Engineer: The target is the competence protein ComK from Staphylococcus.

Target sequence: MKCISTHSLLYIQTAFSTNVETYIQYEHYAIHLPCTPEKTLHYLLELHQKSYHNQCMLSKNILNIKKFIPIYINEETILFPVTQKRAPIKYFINARNIIGIHSSIHTTMIVFEDGTTIELNIPYTLVTKKWQESLTVGHIIEKTTFY

Starting minibinder: SDADKEEKRMFFTGFLTATKKDLRIARRRLRRARASGLASPAYIRRLERRIVELKESIAFLKRKIAGI

Modelled complex:
């Protein structure tokens, strides 16, 4: 069951401003939060009566993977990481809003439904693989879960 | 702890703010769609449903914040 609307949520990333640790990009606006991106993800899951541990294990079991685990929140929102745990800037991308992914020489550009873009210093093949894995997780959960 | 509760309250308040912005945008779009006379009935119904969902989310978030 969807507890809050996350339809317009595009991505979550690390922010480096005074008293701000997380930047959340929505369609047409953004917000800044004093919590880390990881805590932001955990509180978002709590609002949906879920936990990071459970959702992480669910995706690991579905995909048989160990790293860069997509996290299912609800039908509108599946957040996948594209950076290592220790990276100085972290990104969690909502797979449900992506309409295109384009490669440059060393970067990847993601295009969202509303025309917003983000350019990442992350390999194209990693981003596309995680996008496909996220959609697979969503499909399986929604077809097999009686919630 | 009191610090953990305050952090959670700040976080949920941030989501409440975002949801209120979404509602304002959806209401503006619905007003424009109705005034134009060119919007499809399906588009108008989608905006109406989204507004209902956003109002429900706001009520839910207010309850969660009050319970901290």
């Amino acid at each position: 069951m969807k507890c809050i609307s996350t339809h317009s949520l595009l991505y979550i990333q690390t922010a480096f401003s005074t008293n701000v640790e997380t930047y959340i990009q929505y369609e047409h606006y953004a917000i800044h939060l004093p919590c880390t991106p990881e805590k932001t993800l955990h509180y978002l899951l709590e609002l949906h009566q879920k936990s990071y541990h459970n959702q992480c294990m669910l995706s690991k079991n579905i995909l048989n993977i160990k790293k860069f685990i997509p996290i299912y929140i609800n039908e509108e929102t599946i957040l996948f990481p594209v950076t290592q745990k220790r990276a100085p800037i972290k990104y969690f991308i909502n797979a449900r809003n992506i309409i295109g992914i384009h490669s440059s020489i060393h970067t990847t550009m993601i295009v969202f439904e509303d025309g917003t873009t983000i350019e990442l210093n992350i390999p194209y093949t990693l981003v596309t693989k995680k996008w496909q894995e996220s959609l697979t997780v969503g499909h399986i959960i929604e077809k097999t879960t009686f919630y | 702890s009191d610090a953990d509760k305050e952090e959670k309250r700040m976080f949920f308040t941030g989501f409440l703010t975002a949801t209120k912005k979404d509602l304002r945008i959806a209401r503006r779009r619905l007003r424009r769609a109705r005034a134009s006379g060119l919007a499809s009935p399906a588009y108008i119904r989608r905006l109406e449903r989204r507004i209902v969902e956003l109002k429900e989310s706001i009520a839910f978030l207010k309850r969660k914040i009050a319970g901290i």

Analyst: All structures and binding effects here are computed, not measured.

Engineer: The first mutant pairs D22E in binder helix 1 with F60M in helix 2. D22 hydrogen-bonds to target S8 and Y29, and F60 rests against target C3 and I4. What happens?

Analyst: Computed binding goes down sharply, so the starting design remains our reference. E22 touches Y29 without either hydrogen bond, and M60 trades I4 for target L47. Binder R29 also loses its bond to target H28. Glutamate may be too long for the polar site, though either mutation could be responsible.

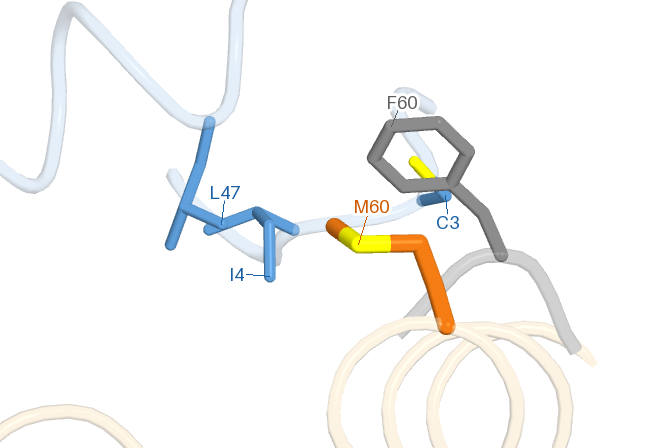
F60M beside target C3, I4 and L47, with the old side chain gray, the new one orange and target residues blue. The close-ups each come from a single predicted structure, whose polar contacts are dashed; only those that persist from model to model count as bonds in the text.

Engineer: What about T19Q in helix 1? The threonine only grazes target Y29.

Analyst: The modelled interface improves, and this mutant becomes the reference. Q19 lies against target S5 and hydrogen-bonds to its backbone. The longer side chain probably lets its amide reach a partner that threonine cannot.

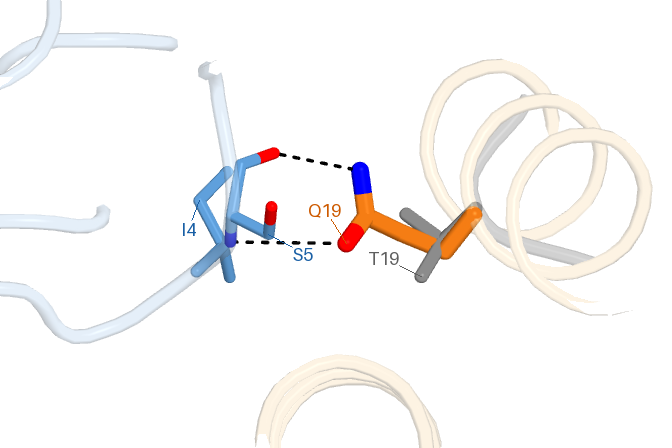
T19Q with target I4 and S5.

Engineer: Next come A18I and S57V. A18, in helix 1, sits against target Y26 and Y29, with a backbone hydrogen bond to Y29. S57, in helix 2, touches target I4 and bonds to the backbone of S5.

Analyst: The pair is predicted to be strongly deleterious. No reliable bound arrangement emerges. Isoleucine might crowd the tyrosines, and valine lacks serine's hydrogen-bonding hydroxyl, but their effects cannot be separated.

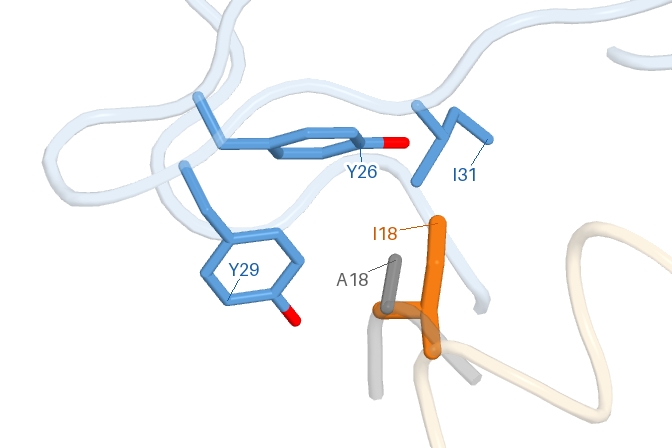
A18I with target Y26, Y29 and I31.

Engineer: How does E7K fare with F60L? E7, early in helix 1, touches target C35, forms a salt bridge with K39 and hydrogen-bonds to Y43. Binder F60 covers target C3 and I4.

Analyst: Computed binding goes down. K7 finds no stable partner, and L60 retains only I4. Reversing the charge near target K39 plausibly turns attraction into repulsion, while the smaller leucine may also cost packing.

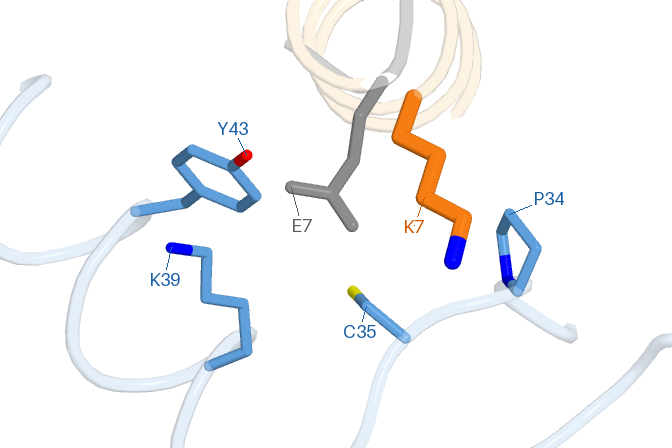
E7K with target P34, C35, K39 and Y43.

Engineer: And K8W alone? This helix 1 lysine leans on target Y43 and forms a salt bridge with E46.

Analyst: It is expected to reduce affinity greatly. W8 touches both residues but cannot pair with the glutamate's charge. Other contacts disappear too, including binder F12 with target Y43 and binder K64 with target L47. Aromatic bulk seems a poor substitute for a positive charge here.

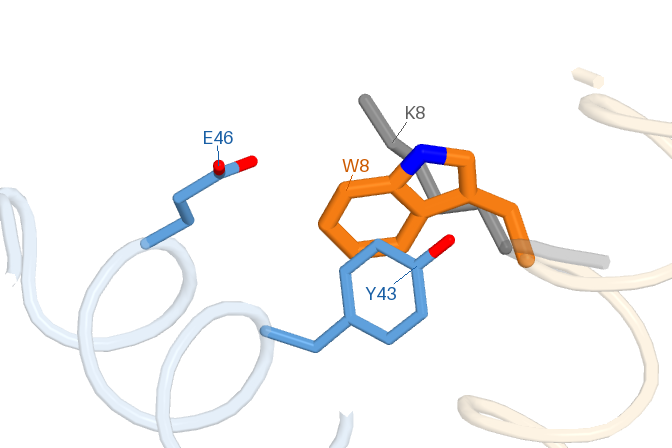
K8W with target Y43 and E46.

Engineer: What does A18M do, where the binder's alanine meets target Y26 and Y29?

Analyst: The modelled interface deteriorates severely, and the binder cannot be placed with confidence. Methionine is flexible, so this suggests there is little room beyond alanine's methyl group.

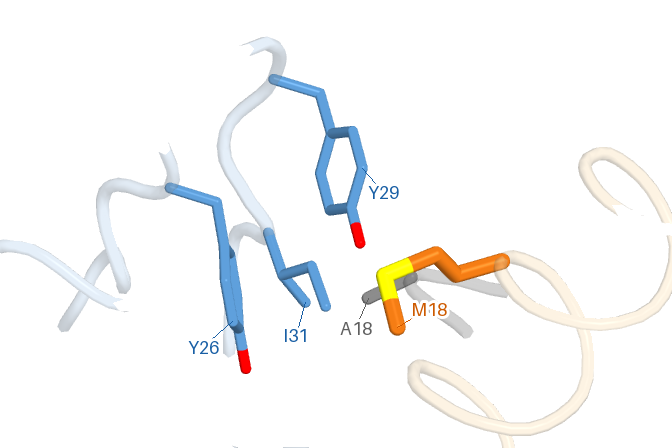
A18M with target Y26, Y29 and I31.

Engineer: Consider F15R with Q19P, both in helix 1. F15 contacts target I4 and L44, while Q19 bonds to the backbone of target S5.

Analyst: Computed binding falls steeply, leaving no dependable complex to inspect. Arginine would bring charge into a hydrophobic patch, and proline would remove the amide and could distort the helix. Either might explain the loss.

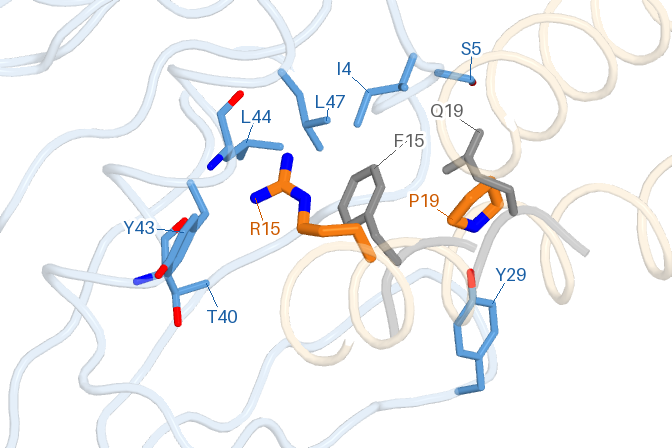
F15R and Q19P laid onto the earlier design's pose, with target I4, S5, Y29, T40, Y43, L44 and L47.

Engineer: A18W puts an aromatic ring where alanine touches target Y26 and Y29. How does it compare?

Analyst: It is predicted to be highly deleterious, with no trustworthy placement of the binder. Tryptophan can stack with tyrosines, but the helix probably approaches too closely to admit its rings.

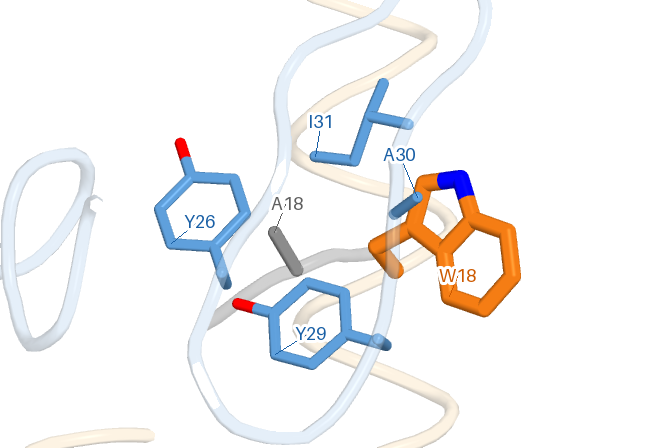
A18W with target Y26, Y29, A30 and I31.

Engineer: Now take K8I with G14W. Binder K8 engages target Y43 and E46, while G14, midway along helix 1, just brushes target I31 and L33.

Analyst: A large drop in affinity is expected, and the binding geometry is unresolved. Isoleucine cannot make the salt bridge, and tryptophan may not fit where glycine sits. Neither effect is isolated.

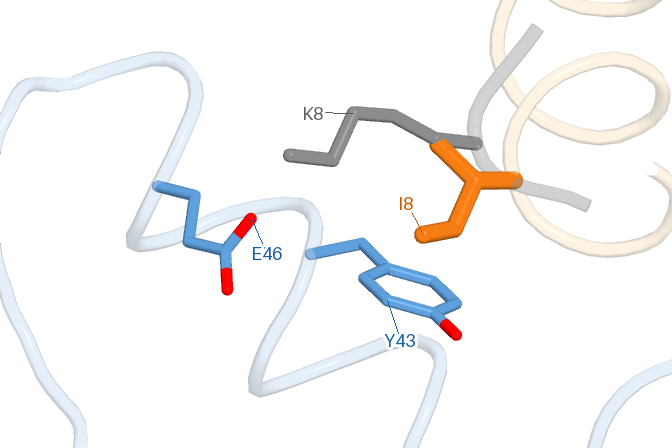
K8I with target Y43 and E46.

Engineer: What about D22L, replacing the aspartate that bonds to target S8 and Y29?

Analyst: The modelled interface deteriorates. L22 settles against target Y26 instead, and binder A18 loses its packing and backbone bond with Y29 while gaining target I31. The new hydrophobic contacts apparently do not repay the lost hydrogen bonds.

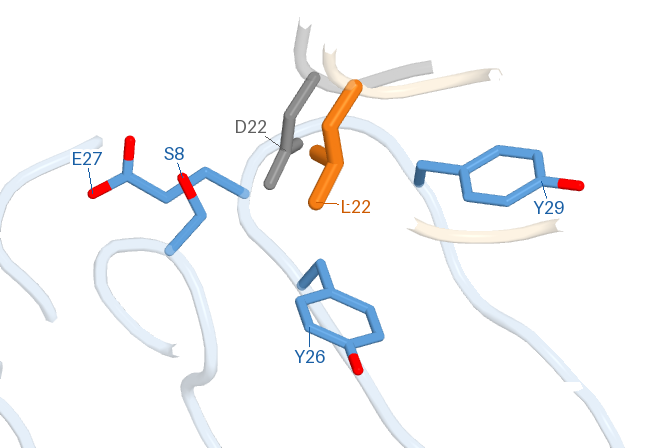
D22L with target S8, Y26, E27 and Y29.

Engineer: Farther along helix 1, R29 hydrogen-bonds to target H28. What follows from R29L?

Analyst: It is predicted to be neutral, so the reference still carries only T19Q. L29 has no lasting contact with the target. The arginine's bond probably contributes little, as is common for polar contacts at an interface's rim.

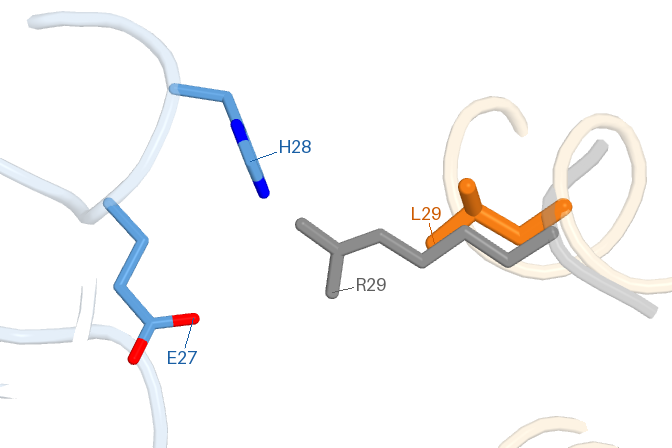
R29L with target E27 and H28.

Engineer: Suppose E7W and K8I come together. The old residues form salt bridges with target K39 and E46 respectively, and both touch Y43.

Analyst: Computed binding goes far down. W7 spreads over target P34, C35, K39 and Y43, but I8 makes no consistent contact, and binder L61 and K64 leave target L47. Losing both salt bridges and the hydrogen bond to Y43 likely outweighs the added packing.

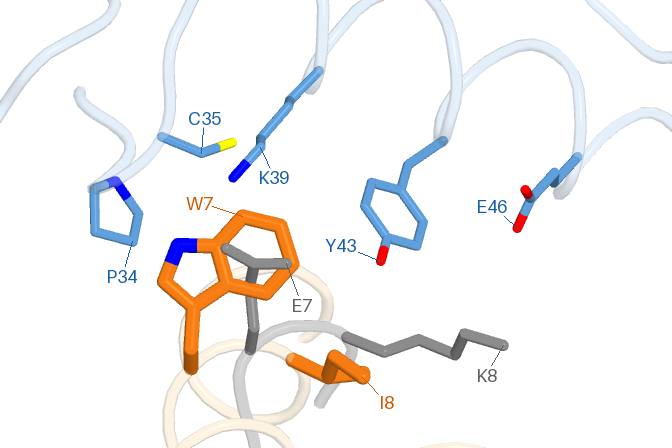
E7W and K8I with target P34, C35, K39, Y43 and E46.

Engineer: And D22V with R50H? D22 bonds to target S8 and Y29. R50, in helix 2, bonds to target S5 and lies against H7.

Analyst: The modelled interface deteriorates greatly. The binder shifts, V22 touches Y29 without hydrogen bonding, H50 disengages, and binder A18 loses target Y26 and Y29. This fits aspartate helping to position the helix, although R50H may contribute.

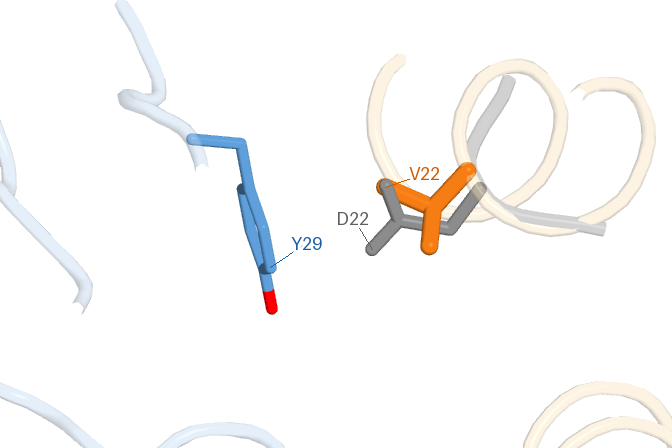
D22V with target Y29, the old binder laid onto the new pose.

Engineer: Another mutant combines D4S and R50Q. D4, near the start of helix 1, hardly reaches target Y43, while R50 contacts target S5 and H7.

Analyst: Computed binding is essentially unchanged, and neither mutation is kept. S4 remains marginal, and Q50 loses the S5 bond and only skims H7. The arginine's contacts appear dispensable, which points toward D22V in the previous mutant.

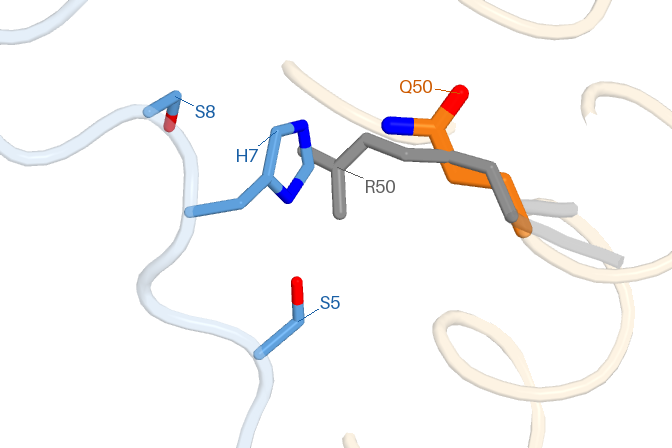
R50Q with target S5, H7 and S8.

Engineer: What does F12V do? That helix 1 phenylalanine rests on target Y43 and L47.

Analyst: The predicted effect is neutral, and the reference stands. V12 has no persistent target contact, but binder F11 picks up target L47 and binder A18 gains target I31. That repacking may compensate for the missing ring.

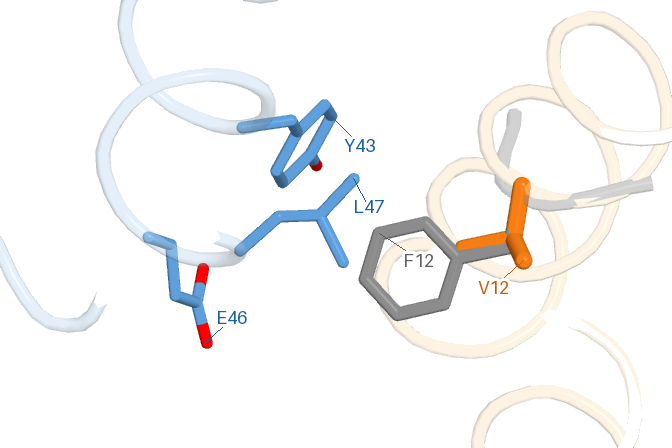
F12V with target Y43, E46 and L47.

Engineer: How about D4F with L54H? D4 has only a glancing contact with target Y43, as does L54, in helix 2, with target S5.

Analyst: The pair is expected to enhance affinity and joins T19Q in the new reference. H54 hydrogen-bonds to target H7, while F4 still scarcely meets Y43. Target S5 loses its packing with binder Q19 and its bond to binder R50. The new histidine bond is a plausible source of the gain, but neither mutation appears alone.

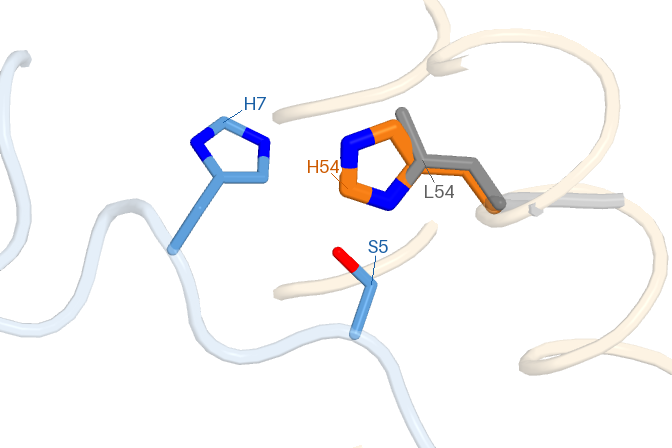
L54H with target S5 and H7.

Engineer: On that reference, what does D22Q do? The aspartate still bonds to target S8 and Y29.

Analyst: Computed binding goes down. Q22 touches S8 and bonds to the backbone of target E27 instead, while binder A18 and I25 lose their hold on Y29. Polarity alone seems insufficient, and aspartate's short reach probably matters.

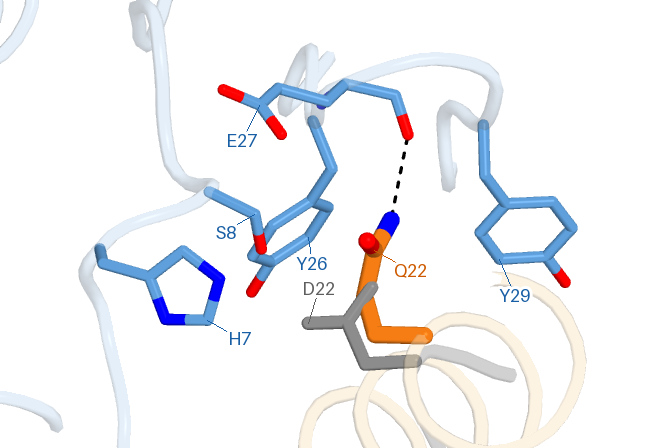
D22Q with target H7, S8, Y26, E27 and Y29.

Engineer: Which design is best overall?

Analyst: The one carrying D4F, T19Q and L54H, whose predicted binding is far better than the starting design's.

Final sequence: SDAFKEEKRMFFTGFLTAQKKDLRIARRRLRRARASGLASPAYIRRLERRIVEHKESIAFLKRKIAGI

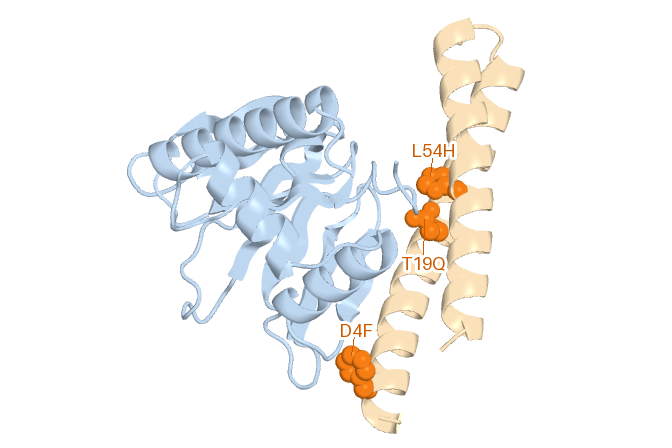
The final complex, with the target pale blue, the binder pale orange and the side chains changed by D4F, T19Q and L54H as orange spheres.

Engineer: So what does this target want from a binder?

Analyst: On helix 1, the predictions favor an acid at position 7 and a base at 8, opposite target K39 and E46. They favor a small residue at 18 against target Y26 and Y29, and aspartate at 22 for target S8 and Y29. Gains come with polar side chains reaching the target's N-terminal loop: glutamine at 19 and possibly histidine at 54, which arrives alongside phenylalanine at 4.

Binder F11 and F15 supply hydrophobic packing around target T40 and Y43, while binder S57, F60 and L61 gather around target I4, though their individual contributions are untested. Binder positions 12, 29 and 50 look more tolerant. The predictions argue against enlarging residue 18, replacing aspartate 22 with longer or nonpolar side chains, and trading the salt bridges for hydrophobic bulk.